# Fitting an antibody to a charged and hydrophobic helix

A surface that mixes charged and hydrophobic side chains sets a binder conflicting tasks. Covering the hydrophobic groups is favorable, but covering nearby charges strips away water that may need replacing with polar partners. Such a surface lies along the N-terminal helix of this target, a cytoplasmic protein from Micromonospora.

Target sequence: MATFDEWLTAYDVVYRALPATSDLACPNCGHRTLRIVFTARPAAAEGYVSFWCDTCLEGIYVSRAPVPPGVTARSTDEPSEERNRGIPDYRLVT

Starting antibody Fv: VH: QVQLVQSGAEVKKPGSSVKVSCKASGGTSSSLNIHWVRQAPGQGLEWIGRIFDLIDLINYNQKFKGRATITADKSTSTAYMELSSLRSEDTAVYYCARLVLIETGFTYYWGQGTLVTVSS VL: QIQLTQSPSSLSASVGDRVTITCSASSSVNIVYWYQQKPGKAPKAWIYYTSRLQSGVPSRFSGSGSGTDYTLTISSLQPEDFATYYCQQSNRDSSTFGGGTKVEIK

This is the structural model for those sequences.
């Protein structure tokens, strides 16, 4: 099981590539199923981030991060079912 | 190539402060994910704290909270650790360490160490 | 607060010996890292993910364990392996090192 530091390092690699997709292996299971979703208030420069692996269902949550140029954040004004569409109940790494 | 270059050795008096620098270069990311670790003469490794500047995450070993201050300068890729109210038991080699993703996986790269001597 | 206890604190061994170092955690951890340190030098990353060798680490080294009990093993000790070995665990709030195991020439 990967450490919090390893998940943060993977997040950094994915974050800096955005809006381009990354084919980075999951730090925990090695599958290339990392997902990232930003959610922010309309017109806000910052939001929160869900970052996880769709295979092992492990990940982190970043409570405040700048939304990168060219990335469309989900809106906090949307109903929770739209904001959370496709985001599983993944386990937060501690 | 990943490198961490630390500032030079220092001799300090009790009650003063020291600020050690750690300049990072190389790797696939410009973010600073830096841990500070010290080693007193003949002793083991002791974690002081960490900074991850991308998300402004800073954590301290409770032992050093109130005396240690960890910062980063993104424009120079340099992390700093300042320890105040120095005592003789703070005599140690201070290391910075950076977690980096390379082709073969995750590895910690370590700076060369900075000897801080606290004496009258 | 997780404590890591390494055993033994030191050992003497001959070239060719099999050496086993243990790292016991006060509560369950997911993985440990291992570091090798020679006198006057910074620690070097040695084993990650409990069992994966860093690049350049000889295949005579191995790591294993889970939960609270972890080991580093050297199958046939070589002259360059005389060093101090540290285990480490890390979580989101802090990091902890074991006390170290010094491997010396008999």
């Amino acid at each position: 099981m990967a450490t919090f530091d390893e998940w943060l390092t993977a997040y950094d690699v994915v974050y800096r590539a955005l809006p381009a997709t990354s084919d980075l292996a999951c730090p925990n299971c090695g599958h290339r199923t990392l997902r990232i979703v930003f959610t922010a208030r309309p017109a806000a420069a910052e939001g929160y981030v869900s970052f996880w692996c769709d295979t092992c269902l492990e990940g982190i949550y970043v409570s405040r991060a700048p939304v990168p140029p060219g990335v469309t954040a989900r809106s906090t004004d949307e109903p929770s079912e739209e904001r959370n569409r496709g985001i599983p109940d993944y386990r937060l790494v501690t | 190539q990943v490198q961490l270059v630390q500032s030079g050795a220092e001799v300090k008096k009790p009650g003063s402060s020291v600020k050690v620098s750690c300049k990072a270069s190389g790797g696939t990311s410009s973010s600073l994910n830096i841990h500070w670790v010290r080693q007193a003469p003949g002793q083991g490794l002791e974690w002081i704290g960490r900074i991850f500047d991308l998300i402004d995450l800073i954590n301290y070993n409770q032992k050093f909270k109130g005396r240690a201050t960890i910062t980063a300068d993104k424009s120079t890729s340099t992390a700093y650790m300042e320890l105040s109210s120095l005592r003789s038991e703070d005599t140690a080699v201070y290391y910075c360490a950076r977690l980096v993703l390379i082709e073969t996986g995750f590895t910690y790269y370590w700076g060369q160490g900075t000897l801080v001597t606290v004496s009258s | 607060q997780i404590q890591l206890t390494q055993s033994p604190s030191s050992l003497s061994a001959s070239v060719g010996d099999r050496v086993t170092i243990t790292c016991s955690a006060s509560s369950s951890v997911n993985i440990v890292y291992w570091y090798q340190q020679k006198p006057g030098k910074a620690p070097k990353a040695w084993i990650y993910y409990t069992s994966r060798l860093q690049s350049g680490v000889p295949s005579r080294f191995s790591g294993s364990g889970s939960g609270t009990d972890y080991t580093l093993t050297i199958s046939s000790l070589q002259p360059e392996d005389f060093a101090t070995y540290y285990c480490q665990q890390s979580n989101r709030d802090s990091s902890t090192f074991g006390g170290g195991t010094k491997v010396e020439i008999k």

All structures and effects on binding described here are computed predictions, not measurements. Binder residues are marked VH or VL, and unmarked residues belong to the target. Numbering is sequential along each chain and follows no antibody scheme. Each mutant is compared with the parent sequence, meaning the best design so far.

## CDR-H3 and CDR-H2 along the helix

What happens to binding in the VH L99F mutant?

It likely goes up. Leucine at this CDR-H3 position rests against D5 and E6, and phenylalanine keeps both while extending to T9. The ring probably helps by covering more of the helix. Elsewhere, VH N33 gains a hydrogen bond to D5, and VH L101 leaves L24. The change is carried forward.

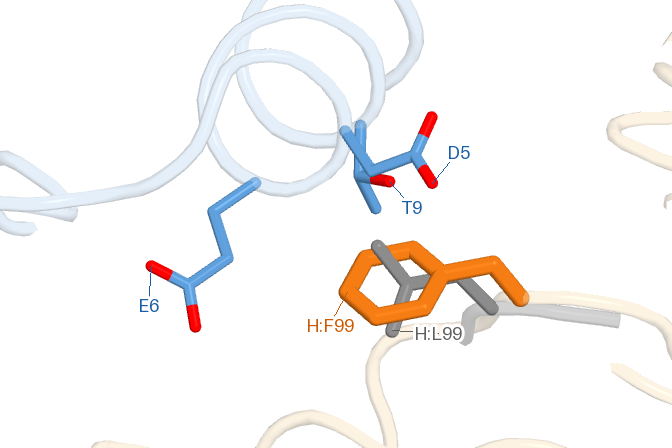
VH L99F beside D5, E6 and T9, with the old side chain gray, the new one orange and target residues blue. Each close-up shows one of several predicted models, with close polar atoms joined by dashes; a bond that most other predictions lack is treated as absent in the text.

Does VH I55V raise, lower or preserve binding?

It is predicted to lower it. Isoleucine in CDR-H2 touches Y11 on the helix and V62 on a strand. Valine, one carbon shorter, touches L8 and Y11 but misses V62, which suggests that spanning helix and strand is useful. Isoleucine stays.

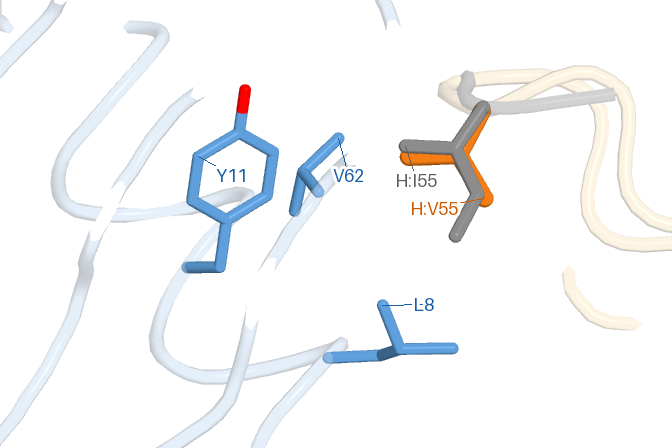
VH I55V with target residues L8, Y11 and V62.

Is VH F99N a gain or a loss for binding?

Seemingly neither, as the prediction is about even. Asparagine keeps the contact with D5, gives up E6, and replaces the ring's packing against T9 with side-chain and backbone hydrogen bonds. Engaging T9 may therefore matter more than the chemistry used to do it. The parent sequence keeps phenylalanine.

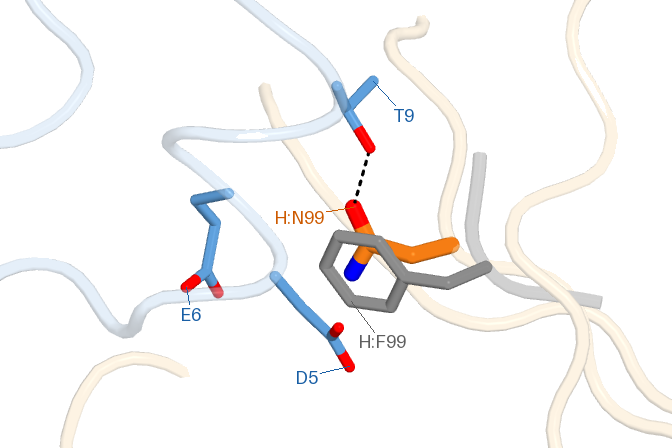
VH F99N with target residues D5, E6 and T9.

What is the expected effect of VH F99V?

It is expected to diminish binding greatly. Of the ring's partners, short, branched valine retains only D5, and new hydrogen bonds from VL N30 and VL S90 apparently do not compensate. Phenylalanine and asparagine both reach T9, whereas the less favored leucine and valine do not, supporting the inference that this contact matters. Valine is dropped.

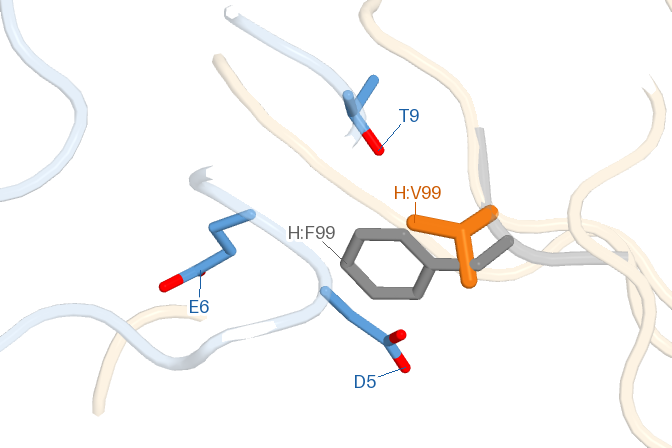
VH F99V with target residues D5, E6 and T9.

## Heavy-chain contacts with the helix's charges

Following VH R50K, how does the binder compare with the parent sequence?

Its predicted binding is far worse. Both arginine and lysine form a salt bridge from CDR-H2 to D5, so positive charge alone seems insufficient. In the same loop, VH F52 loses D12 and VH L54 loses Y15. Arginine's broad, flat guanidinium group may hold D5 in a geometry that seats the rest of the loop. Arginine is retained.

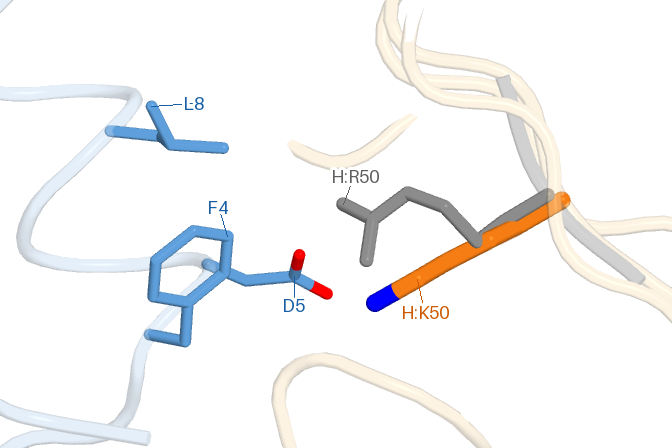
VH R50K with target residues F4, D5 and L8.

Would VH S31Q make binding worse or better?

Much worse, by prediction. This CDR-H1 serine hydrogen-bonds to D12 and R16, while glutamine merely lies against D12. Glutamine is also polar, but its length probably carries the amide past the spot where a small hydroxyl fits. Serine stays.

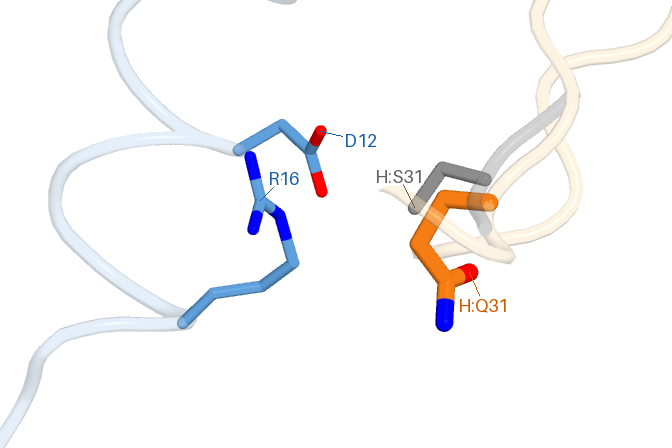
VH S31Q with target residues D12 and R16.

## Around target residues F4 and D5

What happens to binding with VL R92K?

It likely rises. Arginine in CDR-L3 lies against F4 and T94, and lysine does the same. A close approach between the like charges of VH K74 and R16 disappears elsewhere, but the local contacts do not explain the gain. Lysine joins the parent sequence.

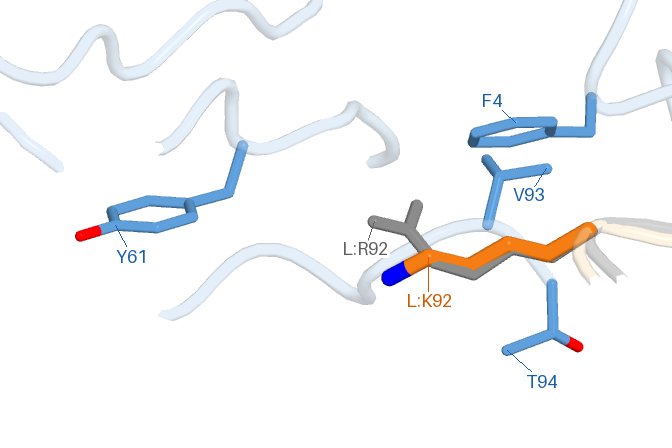
VL R92K with target residues F4, Y61, V93 and T94.

Is binding raised, lowered or preserved by VH N33L?

It is predicted to be raised. Asparagine in CDR-H1 hydrogen-bonds to D5, and leucine exchanges that bond for packing against D5 and L8. VH R50 also gains contact with F4, and VL Y33 forms a hydrogen bond to E6. Since D5 has other polar partners, added hydrophobic cover may be worth more than the lost bond. The change is carried forward.

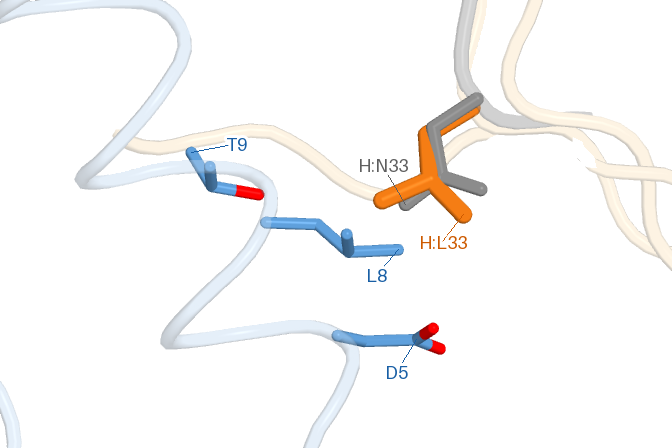
VH N33L with target residues D5, L8 and T9.

Does VH H35N amount to a gain or a loss?

Seemingly a loss in predicted binding. Histidine at the end of CDR-H1 hydrogen-bonds to D5, which the shorter asparagine scarcely reaches, and VH R50 loses its contact with F4. Here D5 gives up a polar partner with no new packing in return, a plausible reason for the decline. Histidine stays.

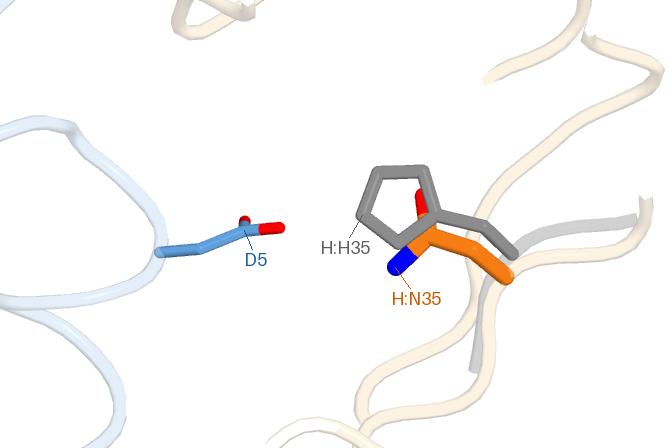
VH H35N with target residue D5.

What effect should VH R50Q have on binding?

It is expected to weaken it sharply. Arginine now lies against F4 as well as pairing with D5, whereas neutral glutamine makes no lasting contact with the target. The binder shifts position, VH L57 leaves F4, and VL Y33 loses its bond to E6. This suggests that arginine anchors the wider interface. The change is rejected.

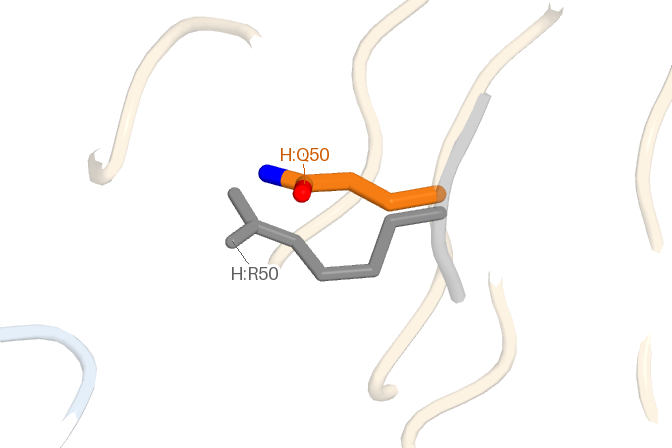
VH R50Q, with the parent binder laid onto the mutant's pose.

How does VH R50N compare with the parent sequence?

Its modelled binding is far worse. Asparagine, shorter still, holds neither F4 nor D5. VH F52 picks up both but leaves D12, while VH L54 loses Y15 and VH I55 loses Y11. Together with lysine and glutamine, this implies that the position needs both the charge and the shape of arginine, which remains.

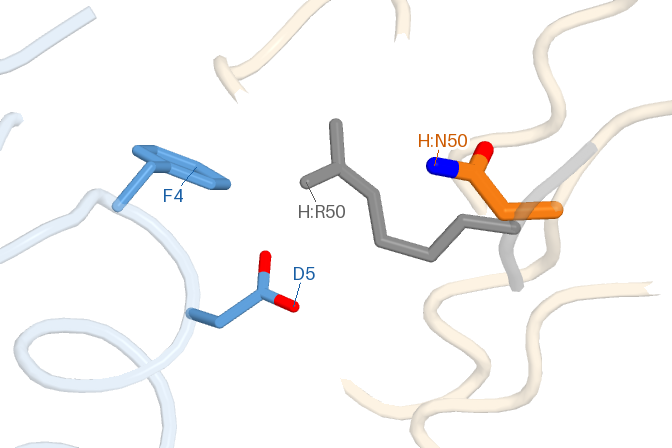
VH R50N with target residues F4 and D5.

## CDR-L2 at the target's N-terminus

Would binding be better or worse with VL Y49F?

Neither, according to the prediction. Both rings rest against A2. The tyrosine hydrogen-bonds to E6 and the P27 backbone in the starting design, but not in the parent sequence, which may be why removing its hydroxyl costs little. Tyrosine is kept.

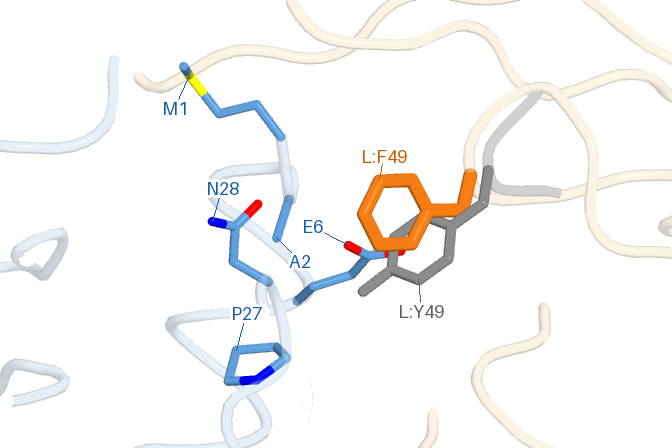
VL Y49F with target residues M1, A2, E6, P27 and N28.

## CDR-H1 beside D12 and R16

What happens to binding in the VH S29N mutant?

It likely stays put. Serine hydrogen-bonds to D12 and R16, while asparagine only grazes R16. VH S30 also loses its bond to R16, though VH S31 adds a backbone bond to D12. That addition may compensate, or water may readily replace the lost bonds. The parent sequence is unchanged.

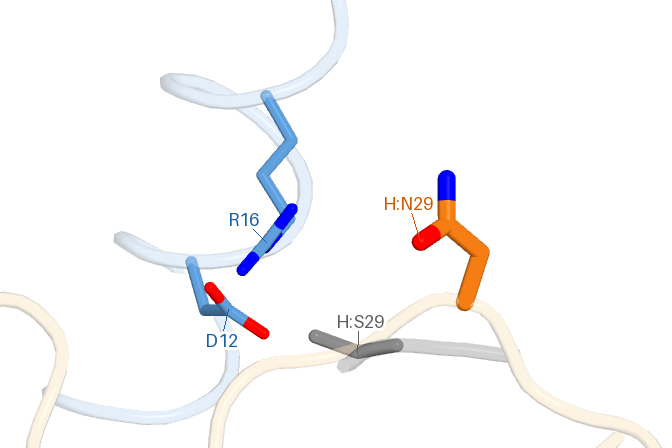
VH S29N with target residues D12 and R16.

Does VH S30E raise, lower or preserve binding?

It is predicted to preserve it. Glutamate could in principle turn serine's hydrogen bond with R16 into a salt bridge, but it hardly meets that arginine. The original bond thus appears dispensable, and a nearby opposite charge brings no evident benefit. Serine is kept.

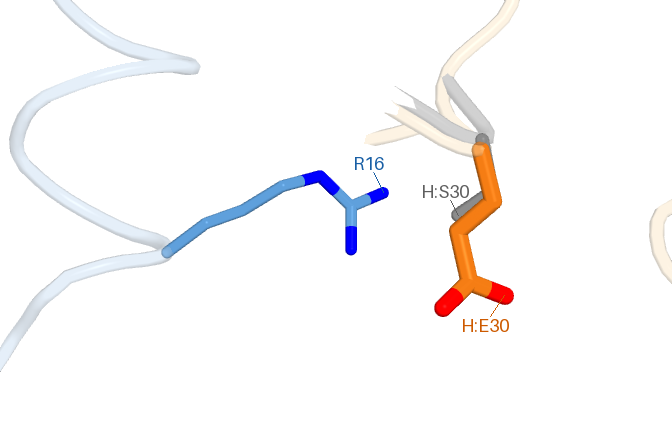
VH S30E with target residue R16.

## CDR-H3 between helix and loop

Is VH F106V a gain or a loss?

Seemingly a loss in computed binding. Phenylalanine spans E6 and T9 on the helix and P27 in a neighboring loop, while valine reaches only E6. VH S29 and VH S30 also lose their hydrogen bonds to the target. The large ring probably fills a space that valine cannot, and it is retained.

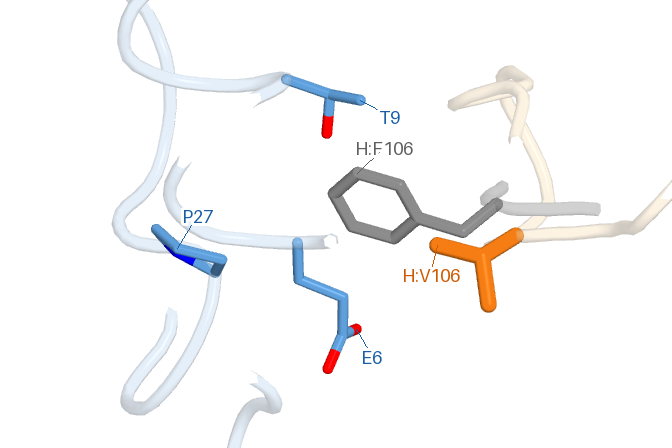
VH F106V with target residues E6, T9 and P27.

## The whole interface

The best design combines VH N33L/L99F with VL R92K. Its predicted binding is far better than that of the starting design, and its interface is modelled with confidence.

Final sequence: VH: QVQLVQSGAEVKKPGSSVKVSCKASGGTSSSLLIHWVRQAPGQGLEWIGRIFDLIDLINYNQKFKGRATITADKSTSTAYMELSSLRSEDTAVYYCARFVLIETGFTYYWGQGTLVTVSS VL: QIQLTQSPSSLSASVGDRVTITCSASSSVNIVYWYQQKPGKAPKAWIYYTSRLQSGVPSRFSGSGSGTDYTLTISSLQPEDFATYYCQQSNKDSSTFGGGTKVEIK

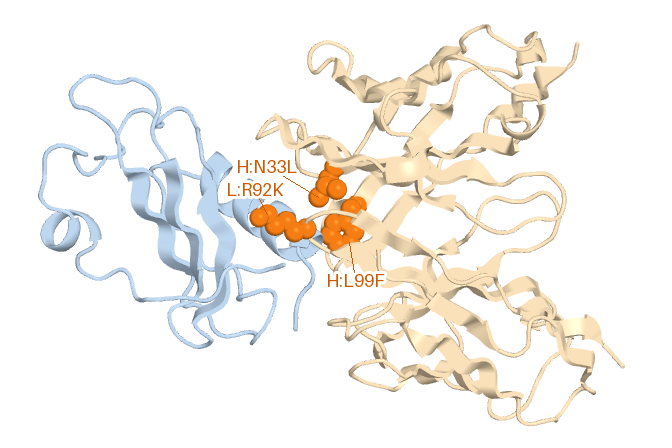
The final complex, with the target pale blue, the binder pale orange and the side chains that differ from the start as orange spheres.

The predictions favor a binder that surrounds D5 with well-placed polar partners, especially arginine at VH 50 and histidine at VH 35. VH Y108 also bonds to D5, though no mutant tests it. Farther along the helix, D12 and R16 are best met by a small serine at VH 31.

Around these polar contacts, the predictions favor hydrophobic side chains with enough reach: leucine at VH 33 for L8, isoleucine at VH 55 for Y11 and V62, and phenylalanine at VH 106 for T9 and P27. VH 99 appears to need contact with T9, through either phenylalanine or asparagine. Lysine is preferred to arginine at VL 92 for unclear reasons, while VH 29, VH 30 and VL 49 tolerate the changes tried.

The changes predicted to be worth avoiding are replacing VH R50, even with lysine, lengthening VH S31 to glutamine, shortening VH H35 to asparagine, and placing valine at VH 55, VH 99 or VH 106.